# Mutating a minibinder against a Mucilaginibacter IS200-like protein

Target, a transposase IS200-like domain-containing protein from Mucilaginibacter: MDDIYKNKYRISPARLKGWDYGSHGLYYITICTKNRSHYFGEIEKGENETAFLNRTEIADVAESNWFSIPEFHPYVEVDSFVLMPNHLHGILFINRPDKLTWSTNKFGPQSKNLASILRGYKSSVTQYAKENAIEFVWQPRYYDHIIRNQKEYENIVGYIYNNPHNWLLNGDVIEDM

Starting design, a 72-residue minibinder: QLSEDDARKEAALEQAARELAEEYGYDPDAIRVEWSKGYGPRIDVDSPDDIDDELYDRFENAVIDRYVELLR

Predicted complex (target, then binder):
């Protein structure tokens, strides 16, 4: 019996022909704080019904270090990003068109995959917090989703852009994408 | 060229990671310290397969705690 989910949601022949599931692609990322604690600050209402994050020191570090990811990983580009009181969303582009296969590594390639990139990022924020006696704890792991087509990309970018306003209206709700 | 303060941080982080690696099931010789001007020194652990995220988080927190102790 065919896996209807795999046929419906994962693959179309046109998309797979140009897509490298190994490392190349656009990745939608969500990382949360432990217990959804508001380490990054609070969403406040600004002028003209706008919403913004009133940031803590660790929030500024979390954002700065996110945009520093390409310094460690030159093949990575940062796209849309939002920081919320207890989580972040971002899009990373891993541009490895010359990588033909993603192999099991002994000492190398896995340290450069998405998981390794994000562990390094999370660690950098934790290290800053501990060096400066700031209370901060990540939730283990992260959510990732490979962006499959232009429509999906646009929906995710819109969700990221609207996240502070949606929080102001609805609170801590993370939509399944 | 690393400053004296940067060299001290690198040495402390490497020592902390090597001290704790085997307790958490990691090879001390697979530990590397990487540099970024934005981040400073950080550990990177090579592994042949998917890492148990909860175990790694505990390892990494322990390493950072020890690192801070060594800098005092």
């Amino acid at each position: 019996m065919d896996d209807i989910y795999k046929n419906k949601y994962r693959i179309s022949p046109a998309r797979l022909k140009g897509w490298d599931y190994g490392s190349h692609g656009l990745y939608y990322i969500t990382i949360c704080t432990k217990n959804r604690s508001h380490y990054f600050g609070e969403i406040e209402k600004g002028e003209n019904e706008t919403a913004f994050l009133n940031r803590t020191e660790i929030a500024d570090v979390a954002e700065s270090n996110w945009f520093s990811i390409p310094e460690f990983h030159p093949y990575v580009e940062v796209d849309s990003f939002v920081l919320m009181p207890n989580h972040l969303h971002g899009i990373l582009f891993i541009n490895r068109p010359d990588k033909l296969t993603w192999s099991t590594n002994k000492f190398g390639p896995q340290s450069k995959n998405l998981a390794s990139i994000l562990r390094g990022y999370k660690s950098s924020v934790t290290q800053y917090a501990k060096e400066n006696a700031i209370e901060f704890v990540w939730q283990p792991r992260y959510y990732d989703h490979i962006i499959r087509n232009q429509k999906e990309y646009e929906n995710i970018v819109g969700y990221i852009y609207n996240n502070p306003h949606n929080w102001l209206l609805n609170g801590d709700v993370i939509e399944d994408m | 060229q690393l400053s004296e303060d940067d060299a001290r941080k690198e040495a402390a982080l490497e020592q902390a990671a090597r001290e704790l690696a085997e307790e958490y099931g990691y090879d001390p010789d697979a530990i590397r310290v990487e540099w970024s001007k934005g981040y400073g020194p950080r550990i990177d652990v090579d592994s042949p397969d998917d890492i148990d995220d909860e175990l790694y988080d505990r390892f990494e927190n322990a390493v950072i705690d020890r690192y801070v102790e060594l800098l005092r």

The site on the target combines helical residues, including Ser68, Glu71, Phe72 and much of the stretch from Ser116 to Glu131, with a loop from Trp138 to Tyr142. The binder meets it mainly with two strands and its second helix.

All structures and outcomes here are computed, so even a plausible effect on binding is a prediction and not a measurement. Each design mutates the running best, initially the starting design, and is compared with it.

## Design 1: D57R

Q: Binder Asp57, in the second helix, grazes target Pro140. What does reversing its charge do?

A: Computed binding goes down, and the mutation is dropped. Arg57 only brushes target Trp138 and Pro140, and binder Asp53 loses its salt bridge to target Arg119. A positive charge may be unwelcome near target Lys122 and Arg141.

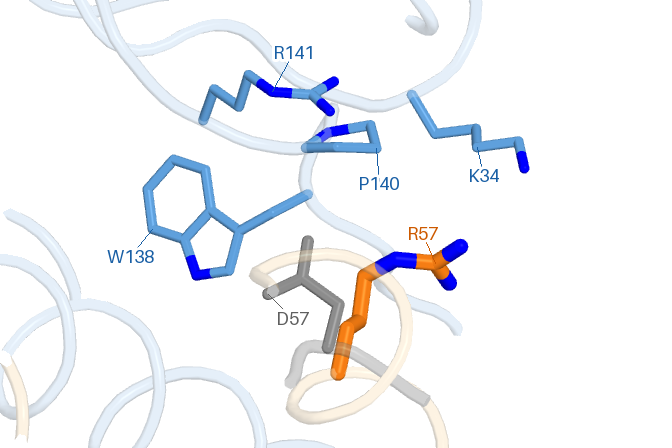
D57R near target Trp138, Pro140 and Arg141, with the old side chain gray, the new one orange and target residues blue. Throughout, dashed lines are the polar contacts of just the one model drawn; only those that persist from model to model count as bonds in the text.

## Design 2: L13I, Y39L, P41A

Q: Binder Leu13, in the first helix, skims target Gln127. On the second strand, Tyr39 hydrogen-bonds to the target's Asn65 backbone and rests against Ser68, Phe72 and Ser124, while Pro41's backbone bonds to target Gln127. What happens when all three change?

A: The design ranks about the same and is not kept. Ile13 and Ala41 preserve the old contacts, and Leu39 lies against target Ser68, Glu71 and Phe72. Binder Asp44 gains a salt bridge to target Arg119 as Asp53 loses its own, perhaps an even trade.

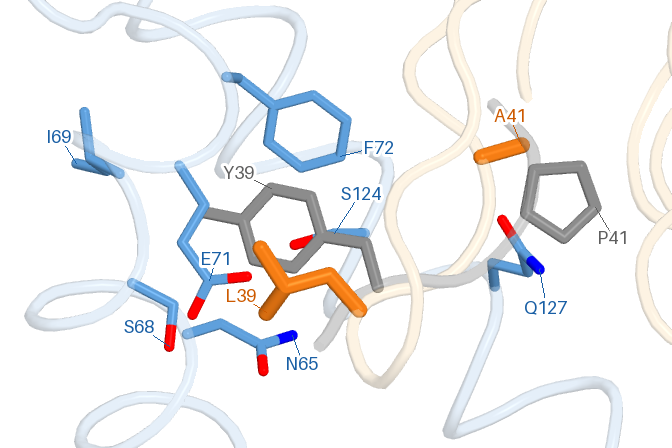
Y39L and P41A with target Ser68, Glu71, Phe72 and Gln127.

## Design 3: W35L, Y39I, D57W

Q: Binder Trp35, on the first strand, lightly contacts target Phe72. Tyr39 covers target Ser68 and Phe72, and Asp57 grazes target Pro140. How do these three replacements fare?

A: The design ranks far worse and is discarded. The binder has no reliably predicted placement, so contacts cannot explain the result, and no single mutation can be blamed.

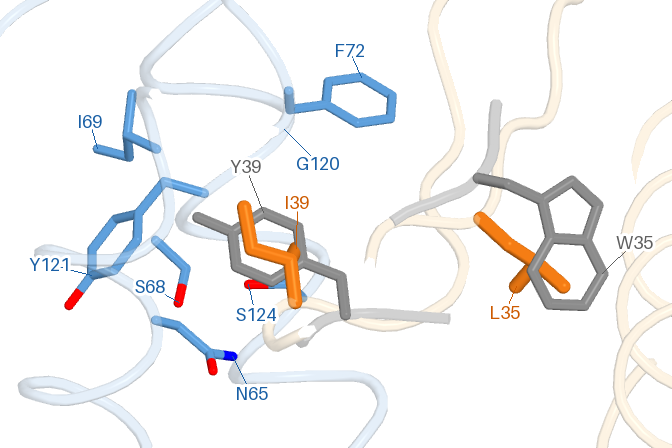
Y39I and W35L near target Ser68, Phe72 and Tyr121.

## Design 4: A30Q

Q: Binder Ala30 sits in a loop without lasting target contact. Does glutamine matter here?

A: Computed binding holds level, and alanine stays. Gln30 finds no steady partner either. The salt bridge from binder Asp53 to target Arg119 disappears again, which suggests it is dispensable.

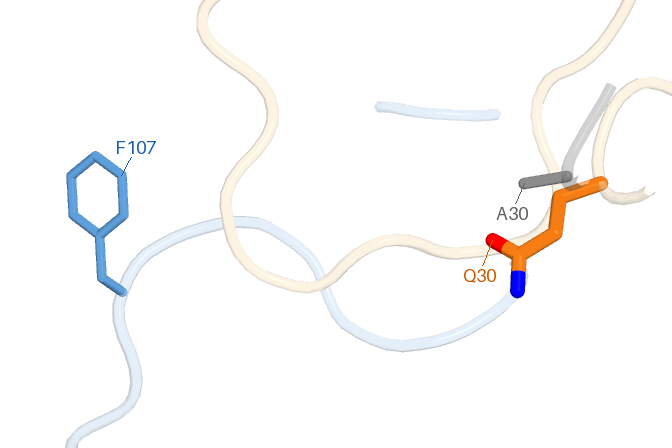
A30Q with target Phe107.

## Design 5: P41A, D50P, E60Y

Q: Binder Pro41 bonds through its backbone to target Gln127, Asp50 is a loop residue with no steady partner, and helical Glu60 hydrogen-bonds to target Ser123. What does this combination do?

A: It is expected to be a stronger binder and becomes the running best. Tyr60 lies across target Ser123 and Thr126, Ala41 only brushes target Gln127, and Pro50 stays uninvolved. The ring's broader coverage may help, though this design cannot separate the mutations.

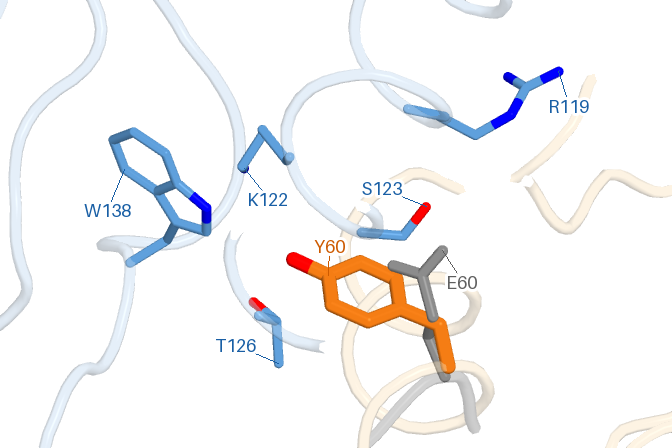
E60Y with target Lys122, Ser123 and Thr126.

## Design 6: S36R

Q: Binder Ser36, on the first strand, hydrogen-bonds to target Glu71 and touches Phe72. What about arginine?

A: Computed binding goes up, so S36R is carried forward. Arg36 bonds to the backbone of target Glu71 and still meets Phe72, while binder Tyr60 now reaches target Lys122. A long, positive side chain plausibly suits this acidic and aromatic patch, although no salt bridge appears.

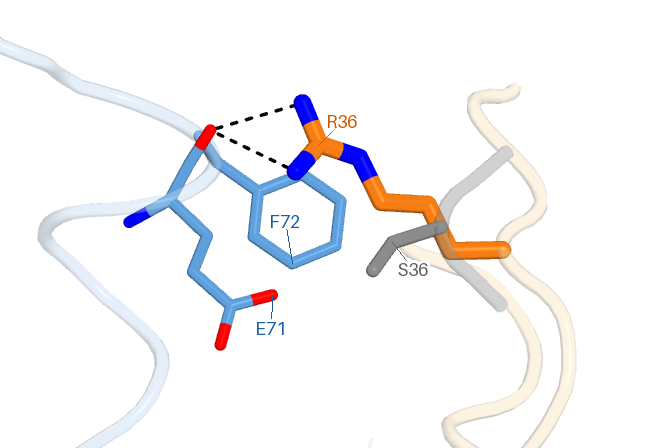
S36R beside target Glu71 and Phe72.

## Design 7: N61Y

Q: Binder Asn61, in the second helix, leans on target Lys130. How does tyrosine compare?

A: This design is expected to be a much weaker binder and is set aside. Tyr61 contacts target Thr126 and bonds to the Trp138 backbone, but binder Asp65 and Val68 stop packing against target Lys130, and Tyr60 leaves target Lys122. The ring probably disturbs how the helix sits.

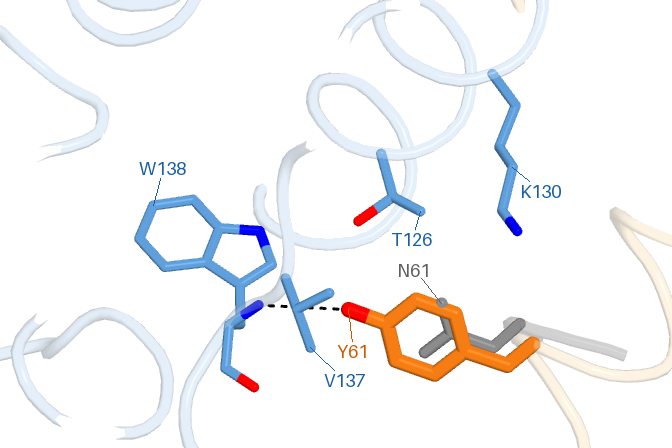
N61Y among target Thr126, Lys130 and Trp138.

## Design 8: D65G

Q: Binder Asp65, further along that helix, forms a salt bridge with target Lys130. What follows from removing its side chain?

A: Computed binding falls sharply, leaving no trustworthy model of the complex, and aspartate stays. Glycine cannot pair with lysine and also tends to loosen helices, so either effect could be responsible.

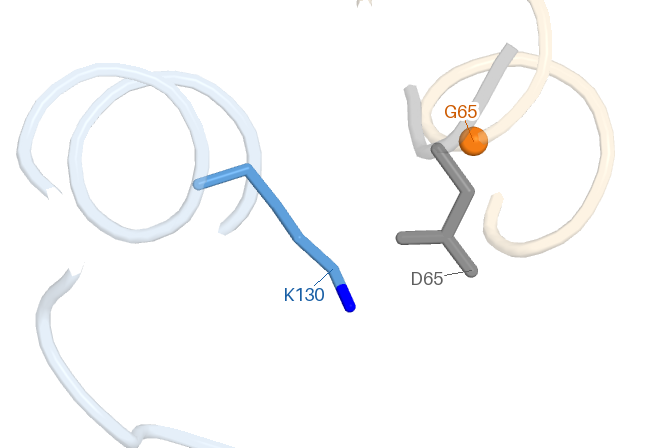
D65G with target Lys130.

## Design 9: Y39W, I43Y, Y56W

Q: Binder Tyr39 contacts target Ser68 and Phe72. Ile43, on the same strand, touches target Ser123 and bonds to it through its backbone, and helical Tyr56 rests on target Arg119. What do larger aromatics do?

A: The ranking hardly moves, and the running best stands. Trp39 adds target Ser64 and Glu71, Tyr43 hydrogen-bonds to target Gln127, and Trp56 keeps target Arg119, while binder Val68 loses target Lys130. The bulk seems tolerated without net benefit.

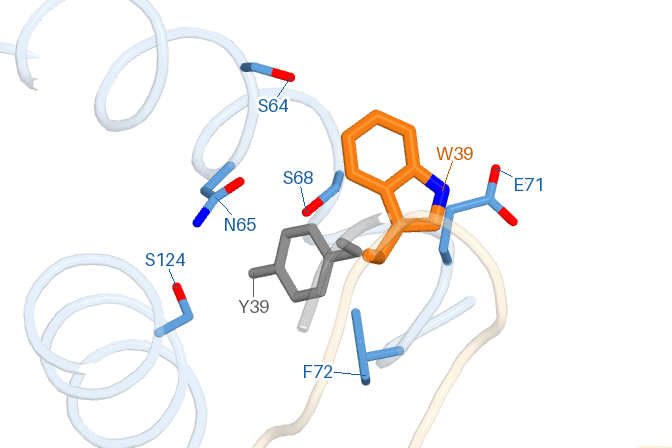
Y39W with target Ser64, Ser68, Glu71 and Phe72.

## Design 10: I43L

Q: Binder Ile43 sits against target Ser123, with a backbone hydrogen bond to it. What does its isomer leucine change?

A: Computed binding rises greatly, making this the running best. Leu43 only skims target Arg119, Gly120 and Ser123, but binder Ile64 gains target Ser123 and Tyr67 settles against target Gln127. Leucine's own contacts do not explain the gain; its shape may let the neighbouring helix fit more closely.

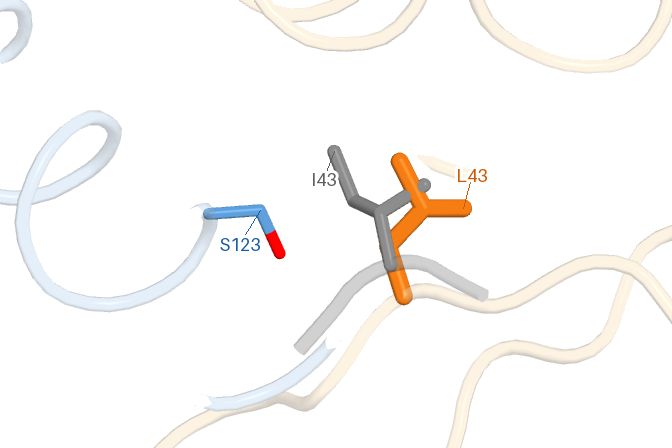
I43L beside target Ser123.

## Design 11: Y39R, A41V, Y60E

Q: Binder Tyr39 covers target Ser68, Glu71 and Phe72, Ala41 grazes target Phe72, Ser124 and Gln127, and Tyr60 spans target Lys122, Ser123 and Thr126. How does this trio of mutations rank?

A: Far worse, and none is kept. Arg39 gains a salt bridge to target Glu71, Val41 brushes only target Gln127, and Glu60 retains only target Ser123. Binder Asp57 loses its bonds to target Lys122 and Arg141. These losses may outweigh the new charge pairing, but the blame cannot be assigned to one mutation.

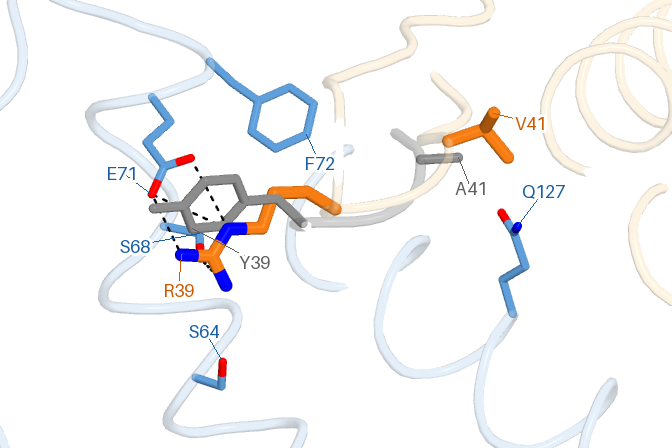
Y39R and A41V with target Ser68, Glu71, Phe72 and Gln127.

## Design 12: P48D

Q: Binder Pro48 lies in a loop with no stable target contact. What does aspartate do there?

A: A weaker binder is expected, so proline remains. Asp48 just reaches target Lys112, while binder Arg42 gives up target Asn65, Ser68 and Ser124 and bonds to Ser116. Proline's rigidity may help position the adjoining strand.

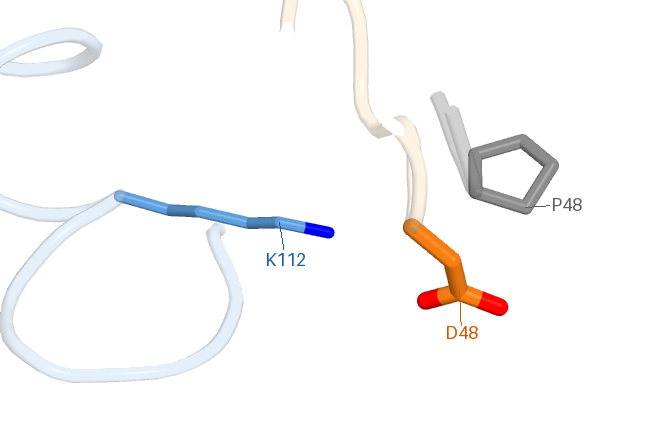
P48D near target Lys112.

## Design 13: Y60E

Q: Binder Tyr60 spans target Lys122, Ser123 and Thr126. What happens when it alone reverts to glutamate?

A: The design ranks worse and is dropped. Glu60 bonds to the backbone of target Ser123 but misses Lys122 and Thr126, and binder Ile64 loses target Ser123. This isolates a contribution from tyrosine, probably its broad packing surface.

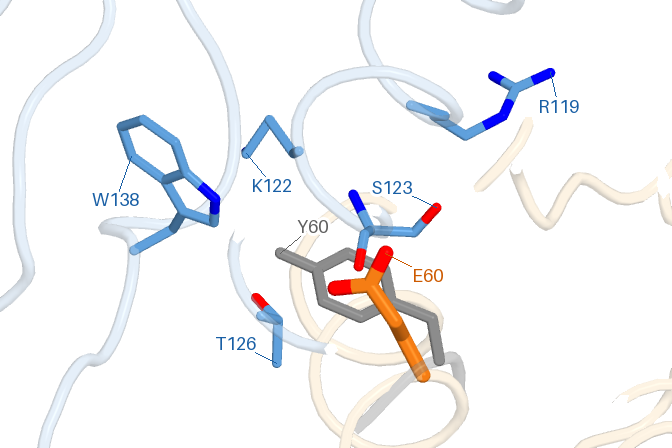
Y60E with target Lys122, Ser123 and Thr126.

## Design 14: I64F

Q: Binder Ile64, in the second helix, nestles among target Ser123, Thr126, Gln127 and Lys130. How does phenylalanine fare?

A: Computed binding is essentially unchanged, and isoleucine stays. Phe64 meets the same residues, so this surface appears to accept either hydrophobic shape.

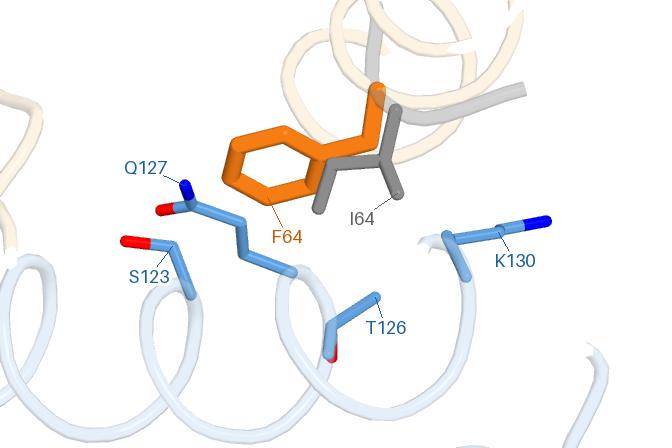
I64F among target Ser123, Thr126, Gln127 and Lys130.

## Design 15: Y39L

Q: Binder Tyr39 lies against target Ser68, Glu71 and Phe72. What does leucine do on its own?

A: The two rank about equally, so the running best is unchanged. Leu39 keeps the same partners, suggesting that neither ring nor hydroxyl is essential.

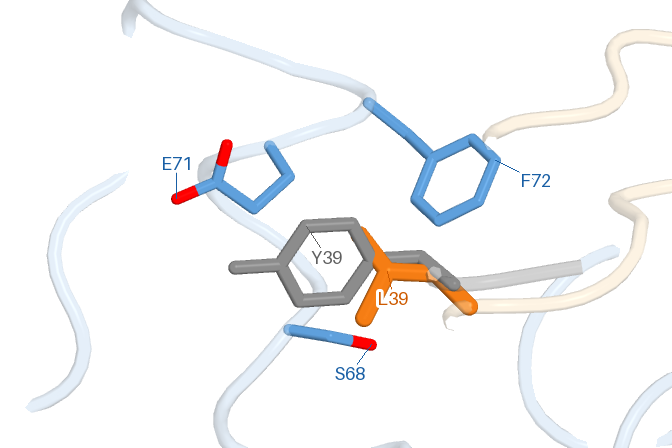
Y39L against target Ser68, Glu71 and Phe72.

## Design 16: Y60N

Q: What if binder Tyr60, lying over target Lys122, Ser123 and Thr126, becomes a small, neutral asparagine?

A: Computed binding drops, and tyrosine is retained. Asn60 hydrogen-bonds to target Ser123 but reaches neither of the others, and binder Ile64 again loses target Ser123. Since neutral asparagine and charged glutamate both fall short, lost coverage is a likelier cause than charge.

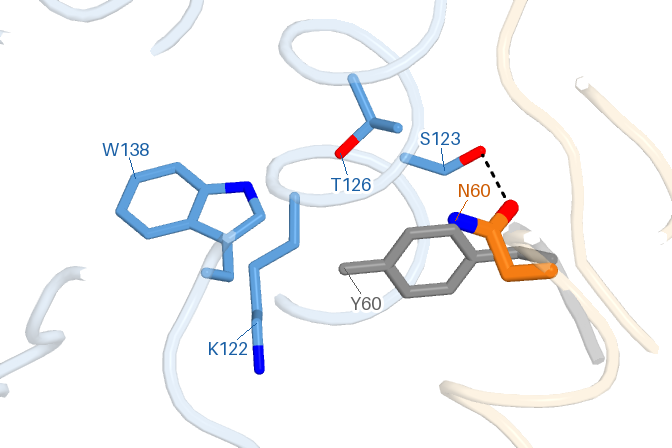
Y60N with target Lys122, Ser123 and Thr126.

## Design 17: I51V

Q: Binder Ile51, in a loop, rests against target Arg119. Does shortening it matter?

A: The ranking stays about level, and the mutation is not adopted. Val51 keeps the contact, so the extra carbon seems to add little.

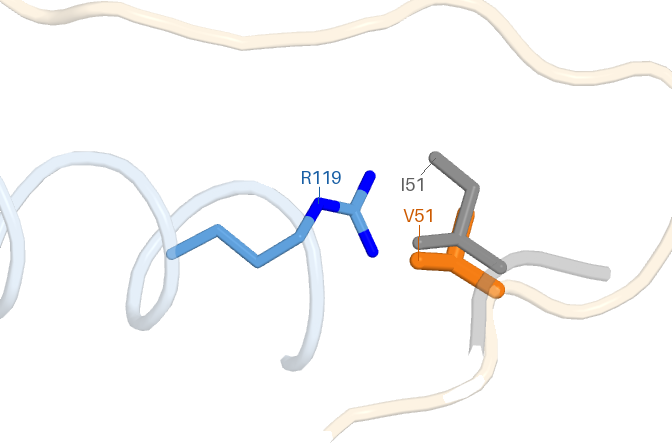
I51V beside target Arg119.

## The overall best

Design 10, carrying S36R, P41A, I43L, D50P and E60Y, ranks far better than the start and has a confidently predicted interface.

Its sequence: QLSEDDARKEAALEQAARELAEEYGYDPDAIRVEWRKGYGARLDVDSPDPIDDELYDRFYNAVIDRYVELLR

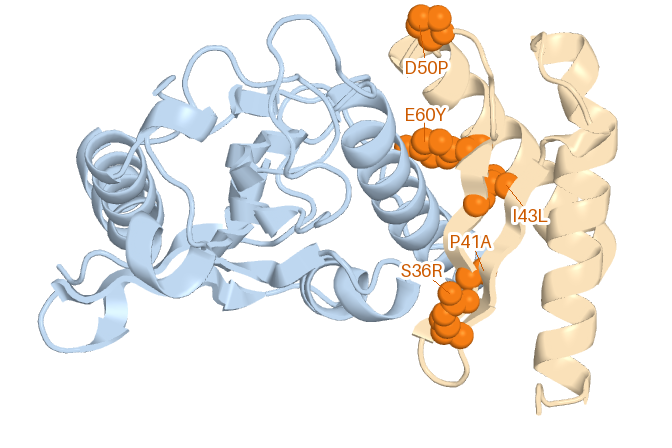
The final complex, with the target pale blue, the binder pale orange and side chains that differ from the start as orange spheres.

## What this target wants

Along the binder's second helix, the predictions favor broad packing flanked by acidic residues. Tyrosine at 60 covers target Lys122, Ser123 and Thr126, and isoleucine or phenylalanine at 64 continues to Gln127 and Lys130. Binder Asp57 and Asp65 pair with target Lys122 and Lys130 respectively, while binder Tyr67, never mutated, bonds to target Gln127 and Glu131.

On the strands, they favor leucine over isoleucine at 43, arginine over serine at 36, and tyrosine or leucine at 39, the last two positions facing target Glu71 and Phe72. Binder Arg42 and Asp44, also untested, bond to target Ser68 and Arg119 respectively.

The predictions argue against arginine at 57, glutamate or asparagine at 60, tyrosine at 61, glycine at 65 and aspartate in place of Pro48. A new hydrogen bond or salt bridge does not ensure better computed binding when neighbouring contacts are lost.